Interviewer: What is the target?

Designer: The small subunit of exodeoxyribonuclease 7 from Lentisphaerota, possibly just one domain of it.

Interviewer: And the site?

Designer: A helical surface mixing hydrophobic and charged side chains. All structures and outcomes here are computed; none is measured.

Interviewer: The target sequence is MPIDPEYLKSLEQCRFEECLNKLDAIVREMESGNVPLEDMIHKFEEGSAIASICHKKLNSLKQKIEMLQPGREAAAGPVEPGSN

The starting nanobody, numbered sequentially like the target, is QVQLVESGGGSVQAGGSLRLSCAASGVTDFIIRMGWFRQAPGKQREFVAAIAIIGGSTYYADSVKGRFTITRDNAKNTMYLQMDSLKPEDTAVYYCNALAIDSGGGLAFYWGQGTQVTVSS

Folding the sequences together gives this model.
């Protein structure tokens, strides 16, 4: 089933936590083991679209935190790719 | 990038308990869910339990519900699986799994190396 543009638009307006819950629900459906391959591809496409929206929301929150606490980078703690 | 390290596996008599741990390190992605899968010799890998990082909702396979409890230490990016009332049928390699949103906005799935759990009759 193709992704409904109105559904995607509604996701952009929901709260970050709600958007994550919808993403979690899609992934749980994919892990059920009862999804035909063609439907799995559509669910992955939907999950990817939701993930992209969540990423935009996350980046907006990071920018707001950076404005409140300049010089304290939230990403500095974990590491770069290739380090542990 | 996320690296997952399992620990706590071992051998135990039926009716016994084990506690598995999964530590996430190198966390540059936004982890949204962590969970456990298992694979017995000659069988397909199956879902065991998961916990959502936001909200803390937990999910269990029917075969372990009431016996296994998944929890997370908010401060350590560490997930635990308490396994009580173990049965020989629980014998498997247990894999830690994490679902994340990577830096490019895509879905990323991470897997640990697995830890052996053996339950003797």
């Amino acid at each position: 089933m193709p992704i409904d543009p109105e559904y995607l638009k509604s996701l952009e307006q929901c709260r970050f936590e709600e958007c994550l819950n919808k993403l979690d629900a899609i992934v749980r459906e994919m892990e059920s083991g009862n999804v035909p391959l063609e439907d799995m591809i559509h669910k992955f496409e939907e999950g990817s679209a939701i993930a992209s929206i969540c990423h935009k929301k996350l980046n907006s929150l990071k920018q707001k935190i950076e404005m409140l606490q300049p010089g304290r980078e939230a990403a500095a703690g974990p590491v770069e790719p290739g380090s542990n | 990038q996320v690296q997952l390290v399992e620990s706590g596996g071992g051998s135990v008599q039926a009716g016994g308990s084990l506690r598995l741990s999964c530590a996430a390190s190198g966390v540059t992605d936004f982890i949204i869910r962590m969970g456990w899968f298992r694979q017995a010799p000659g069988k397909q890998r199956e879902f065991v339990a998961a916990i959502a990082i936001i909200g803390g909702s937990t999910y269990y396979a029917d075969s372990v519900k009431g016996r296994f409890t998944i929890t997370r230490d908010n401060a350590k990016n560490t997930m635990y699986l308490q396994m009580d009332s173990l049965k020989p049928e629980d014998t498997a390699v247990y894999y830690c799994n994490a679902l994340a949103i990577d830096s490019g906005g895509g879905l990323a799935f991470y897997w640990g190396q697995g830890t052996q759990v053996t339950v003797s009759s």

Does the first candidate, R33M+L107F, improve complementarity with the target?

Designer: No, predicted binding worsens. Neither the start nor this variant of CDR1 and CDR3 docks convincingly, so contacts cannot explain why.

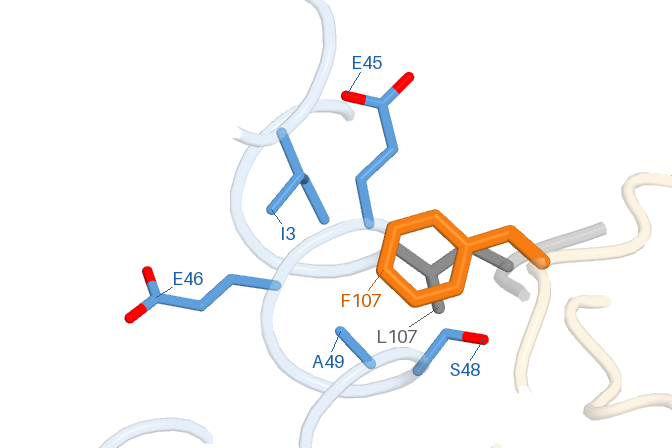
L107F near target Glu45, Glu46 and Ser48, with the old binder laid onto the new pose (old side chain gray, new orange, target blue). Dashes in these pictures mark polar contacts in a single prediction; the text follows the consensus of the predictions, so the two can differ.

Interviewer: Describe the change in predicted affinity from G104R.

Designer: It holds steady. With arginine in CDR3 the placement remains uncertain, and the start is still the current lead.

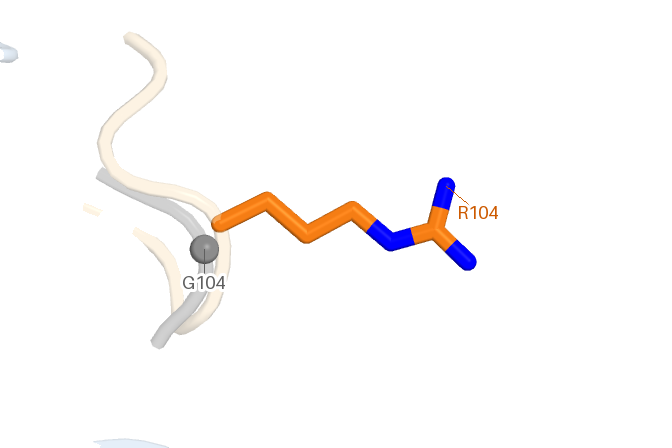
G104R, with no target residue close enough to draw.

Interviewer: Would T28Q+I54G+S103E bind more weakly or more strongly?

Designer: Probably neither; the predictions are roughly equal. This candidate alters every CDR but still finds no reliable position.

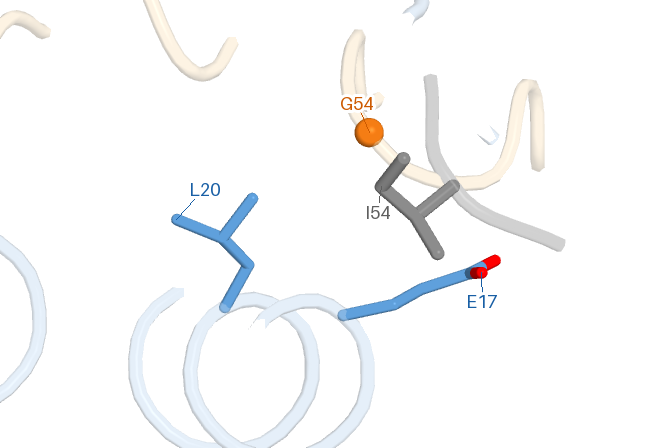
I54G beside target Glu17 and Leu20.

Interviewer: Does I54V+T58P+G104R improve the fit?

Designer: Yes, predicted binding improves, and it becomes the current lead. A defined pose emerges, with CDR2's Val54 against target Glu17 and Leu20. Binder Arg104 only grazes target His55, and Pro58 makes no lasting contact. G104R did nothing alone, which points toward the CDR2 substitutions without separating them.

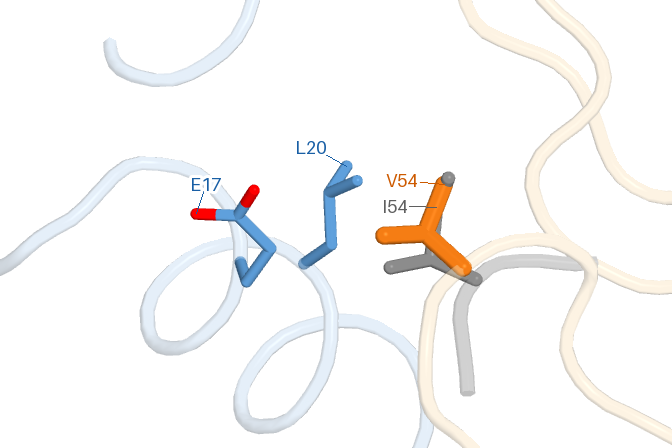
I54V beside target Glu17 and Leu20.

Interviewer: What happens to predicted affinity with R33V+N97V+F109W?

Designer: It falls sharply, and the pose becomes unreliable. In the current lead, binder Arg33 forms a salt bridge with target Glu31, Asn97 brushes that glutamate, and Phe109 rests on target Val27. Losing the charge pair may matter, but so may the bulkier tryptophan.

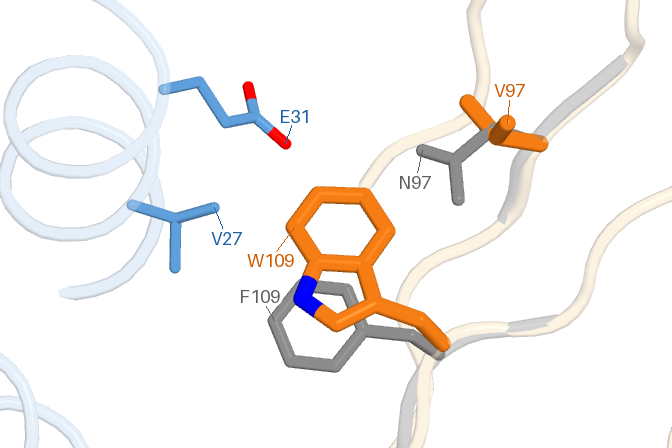
F109W and N97V near target Val27 and Glu31, with the variant laid onto the earlier pose.

Interviewer: Would L99T bind more weakly or more strongly?

Designer: Much more strongly, the model suggests, so it is carried forward. Both side chains at this CDR3 position touch target Val27. However, binder Arg33 now reaches Val27 too, and Tyr59 gains a hydrogen bond to target Glu31, while Ile32 leaves target Leu20. The smaller threonine may let its neighbours settle closer.

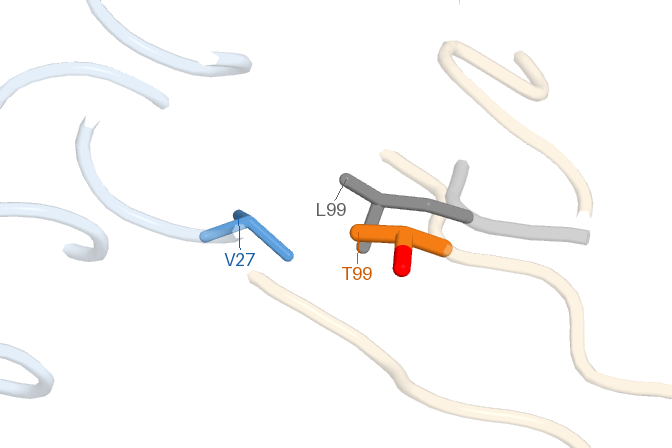
L99T beside target Val27.

Interviewer: Does G105K+F109L improve complementarity?

Designer: No, predicted binding is far worse. Binder Gly105 shares a backbone hydrogen bond with target Ser52, whereas lysine merely skims target Ser48. Leucine loses Phe109's contact with target Phe44. Binder Tyr59 and Ser103 also lose hydrogen bonds, and new packing by Ile101 and Ser103 apparently cannot compensate.

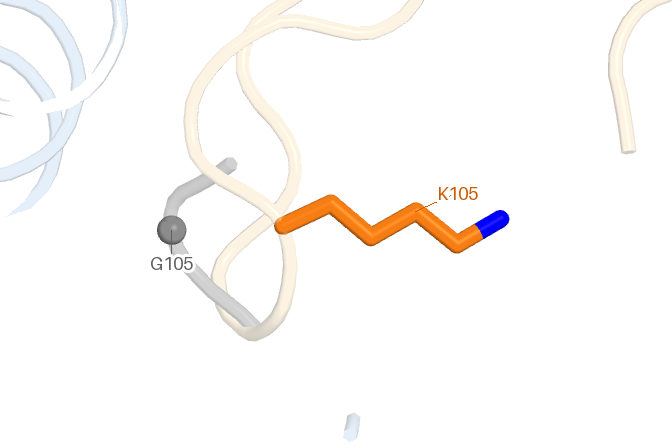
G105K, with the old binder laid onto the new pose and no target residue close enough to draw.

Interviewer: Describe the predicted effect of R33Q.

Designer: Modelled affinity drops steeply, and no dependable pose remains. Binder Arg33 bridges target Asp24 and Glu31 while lying across target Val27. Glutamine is polar but shorter and neutral, so this single substitution suggests that the acidic patch needs arginine's charge and reach.

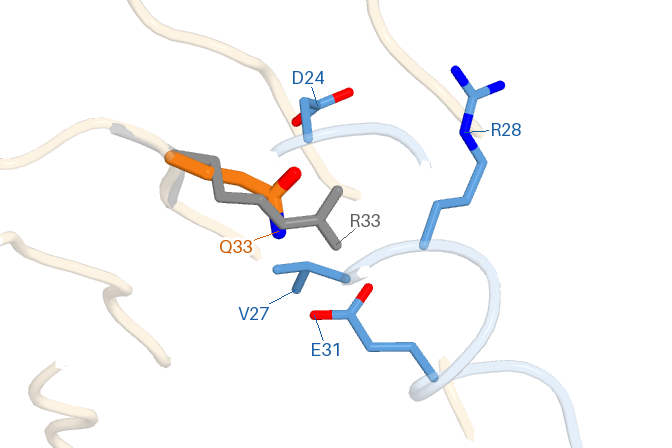
R33Q near target Asp24, Val27, Arg28 and Glu31, with the variant laid onto the earlier pose.

Interviewer: Would L107S be weaker or stronger than the current lead?

Designer: Far weaker, by prediction, with its placement uncertain. CDR3's Leu107 nestles against target Leu23, Gly47 and Ala51. Small, polar serine probably leaves that hydrophobic hollow unfilled.

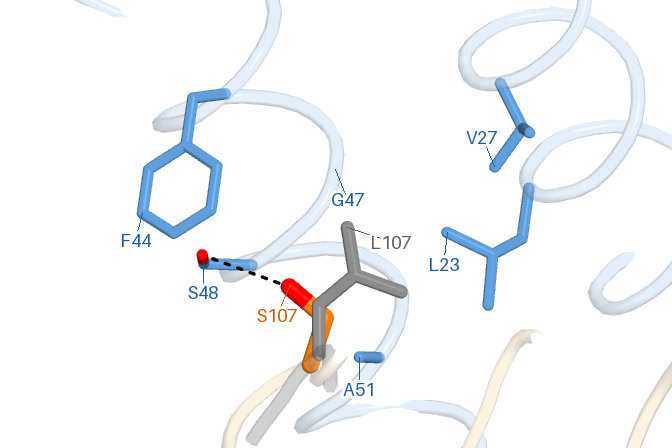
L107S near target Leu23, Phe44, Gly47 and Ala51.

Interviewer: Does D102H improve the fit?

Designer: No, computed binding worsens. Either side chain has only a glancing contact with target His55, but binder Gly105 loses its backbone bond to target Ser52. Asp102 may therefore help shape CDR3.

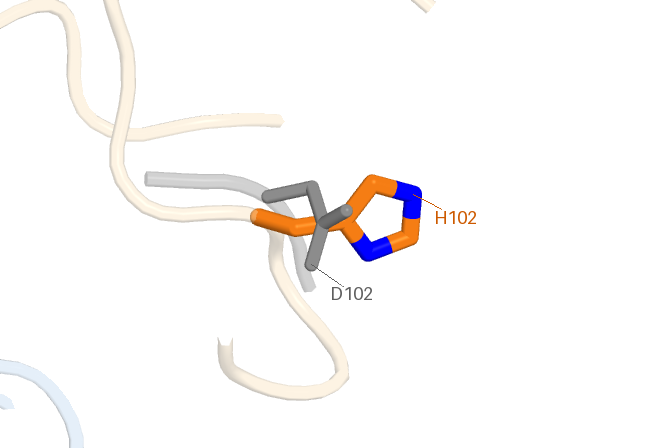
D102H, with no target residue close enough to draw.

Interviewer: How does predicted affinity respond to V27L+R33P in CDR1?

Designer: It falls heavily, with no trustworthy pose. The binder's own Val27 has no stable target contact to lose. Proline removes Arg33's salt bridges and constrains the backbone, making it the likelier cause.

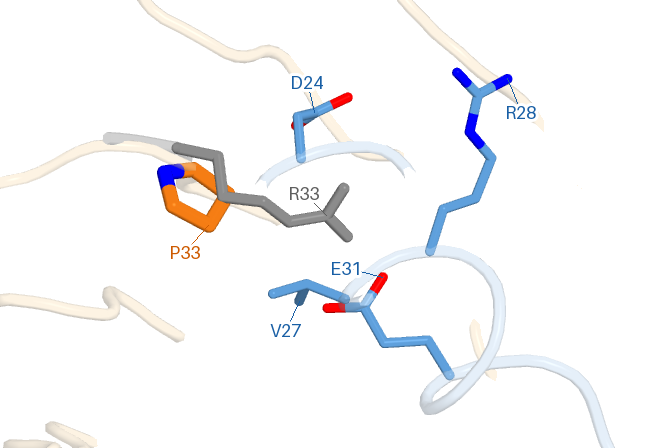
R33P near target Asp24, Val27, Arg28 and Glu31, with the variant laid onto the earlier pose.

Interviewer: Would Y59F+L107F bind more weakly or more strongly?

Designer: More weakly, the predictions indicate. Binder Phe59 stays against target Arg28 but lacks the hydroxyl that bonds to target Glu31. Binder Phe107 keeps target Leu23 and Gly47, and trades Ala51 for Val27, Phe44 and Ser48. Broader contact need not mean a better fit, though either substitution could be responsible.

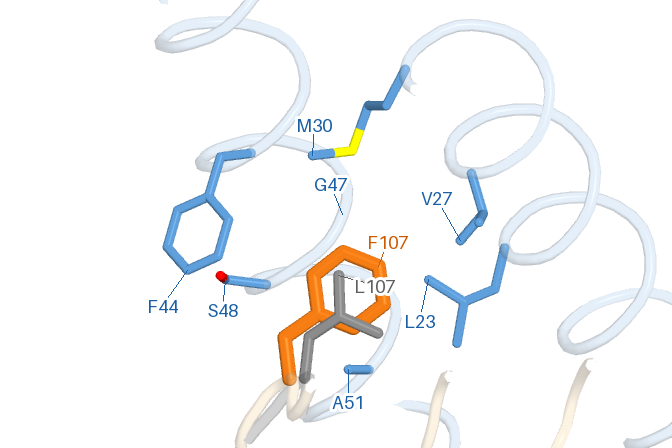
L107F among target Leu23, Val27, Phe44, Gly47 and Ser48.

Interviewer: Does V54I+R104G improve complementarity?

Designer: No, predicted binding is essentially unchanged, and the current lead stays. Binder Ile54 keeps target Leu20 and adds Glu17, while glycine, like arginine, hardly meets target His55. Since these reversions cost nothing apparent, Pro58 may underlie the earlier gain, perhaps by stiffening CDR2, though it is never tested alone.

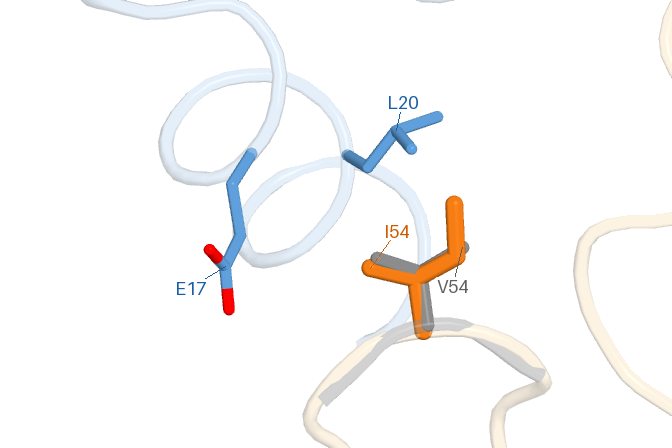
V54I beside target Glu17 and Leu20.

Interviewer: Describe the change in predicted affinity from F30Y+R33Y+L107A.

Designer: It plunges, and the docking becomes doubtful. Binder Phe30 sits among target Phe16, Leu20 and Leu58, where a hydroxyl may be unwelcome. The candidate also removes Arg33's charge and shrinks Leu107, so the causes cannot be separated.

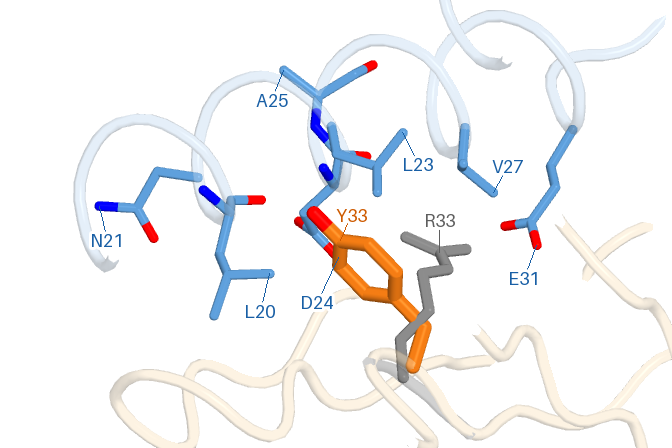
R33Y near target Asp24, Val27 and Glu31, with the variant laid onto the earlier pose.

Interviewer: Would R33Q+I101F be weaker or stronger?

Designer: Much weaker in the model, without a credible pose. CDR3's Ile101 lies against target Leu23 and His55, but R33Q alone is already very damaging, so this says little about phenylalanine there.

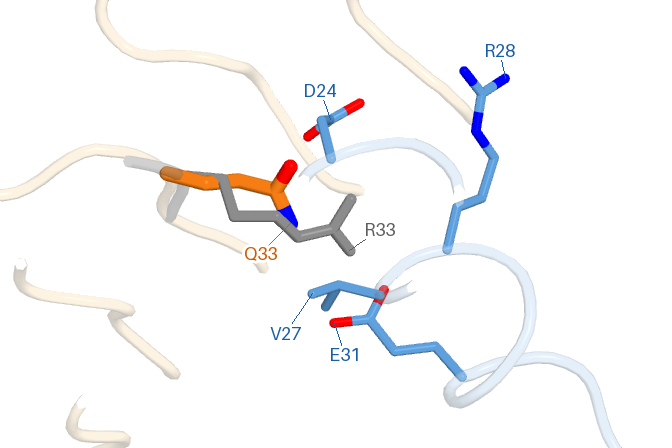
R33Q near target Asp24, Val27, Arg28 and Glu31, with the variant laid onto the earlier pose.

Interviewer: Does V54L+T99L+R104G improve the fit?

Designer: No, predicted binding is much worse. The substituted positions keep their contacts, but binder Arg33 loses its bridge to target Asp24, Tyr59 loses its bond to target Glu31, and Ile32 returns to target Leu20. That largely reverses the effects of L99T, implicating Leu99, although Leu54 may contribute.

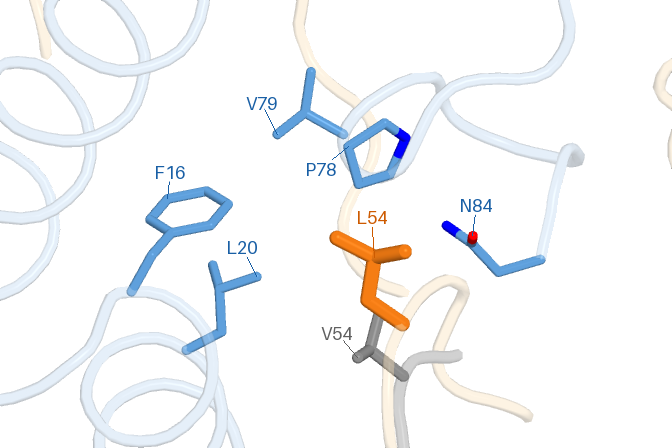
V54L near target Phe16 and Leu20.

Interviewer: What does Y59L+S103T do to predicted affinity?

Designer: It rises, and this becomes the current lead. Binder Leu59 still leans on target Arg28 but gives up the hydrogen bond to target Glu31, so that bond appears dispensable. Binder Thr103 preserves serine's backbone bond to target His55. Meanwhile, binder Arg33 gains packing against target Glu31, and Phe109 against target Met30. That snugger fit may explain the gain, which belongs to the pair.

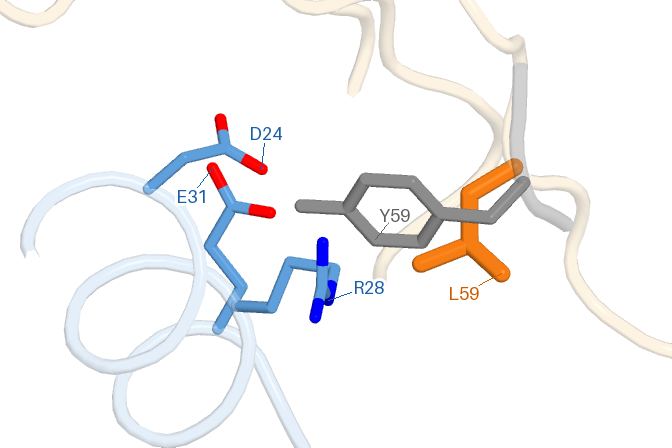
Y59L near target Asp24, Arg28 and Glu31.

Interviewer: Would T99D+D102Y+L107N bind more weakly or more strongly?

Designer: Far more weakly, by prediction, with no settled pose. It puts a charge where binder Thr99 meets target Val27, and an amide where Leu107 meets target Leu23, Phe44 and Gly47. Both probably suit those nonpolar surfaces poorly. Replacing binder Asp102, which only skims target His55, might also disturb the loop.

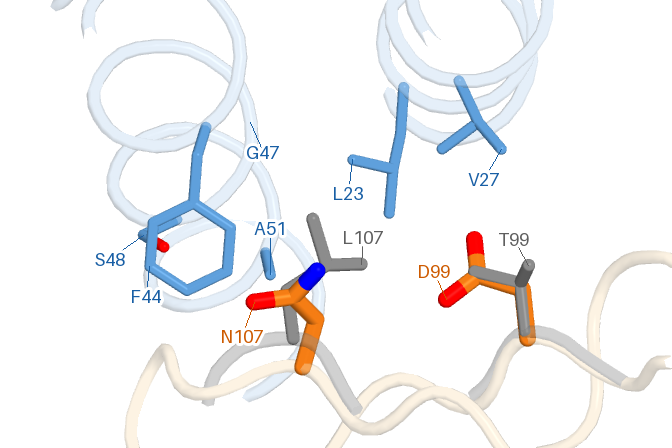
L107N and T99D near target Leu23, Val27, Phe44 and Gly47, with the variant laid onto the earlier pose.

Interviewer: Does G105R improve complementarity?

Designer: No, predicted binding worsens greatly. Like lysine, arginine loses the backbone bond to target Ser52 and just brushes target Ser48, although binder Leu107 gains target Val27. Glycine probably allows a close approach that long side chains prevent.

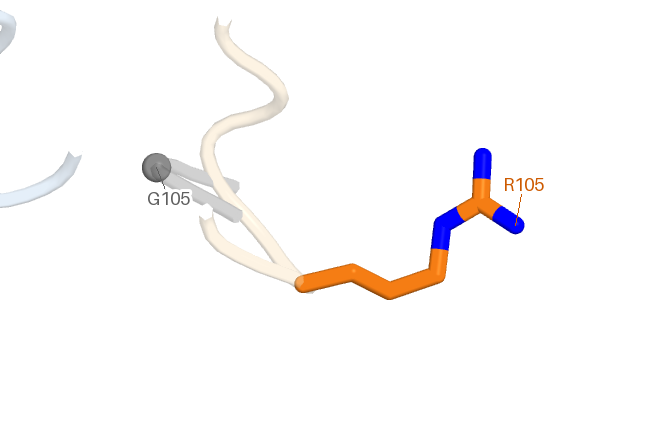
G105R, with the old binder laid onto the new pose and no target residue close enough to draw.

Interviewer: Which design is best overall?

Designer: The one carrying I54V+T58P+Y59L+L99T+S103T+G104R. It is predicted to bind far better than the start, with moderate confidence in its interface. Its sequence is QVQLVESGGGSVQAGGSLRLSCAASGVTDFIIRMGWFRQAPGKQREFVAAIAIVGGSPLYADSVKGRFTITRDNAKNTMYLQMDSLKPEDTAVYYCNATAIDTRGGLAFYWGQGTQVTVSS

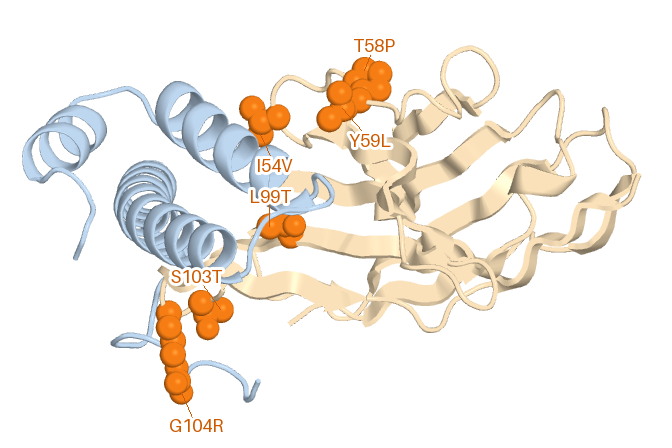
The final complex, with the target pale blue, the binder pale orange and side chains that differ from the start as orange spheres.

Interviewer: What does this target want from a binder?

Designer: The predictions favor arginine at binder position 33, bridging target Asp24 and Glu31 despite the like charge of nearby target Arg28. They favor leucine at 107 in the hollow by target Leu23, Phe44 and Gly47, and threonine over leucine at 99, against target Val27. In CDR3, Gly105 and Thr103 supply backbone hydrogen bonds to target Ser52 and His55, perhaps supported by Asp102.

Binder Phe30, Ile32, Ile101 and Phe109 cover further hydrophobic surface, while framework Phe37 and Phe47 flank target Glu31. In CDR2, the predictions favor keeping Pro58 and Leu59, with valine or isoleucine at 54. Position 104 appears tolerant. They argue against neutral residues at 33, small or polar ones at 107, and long, charged ones at 105.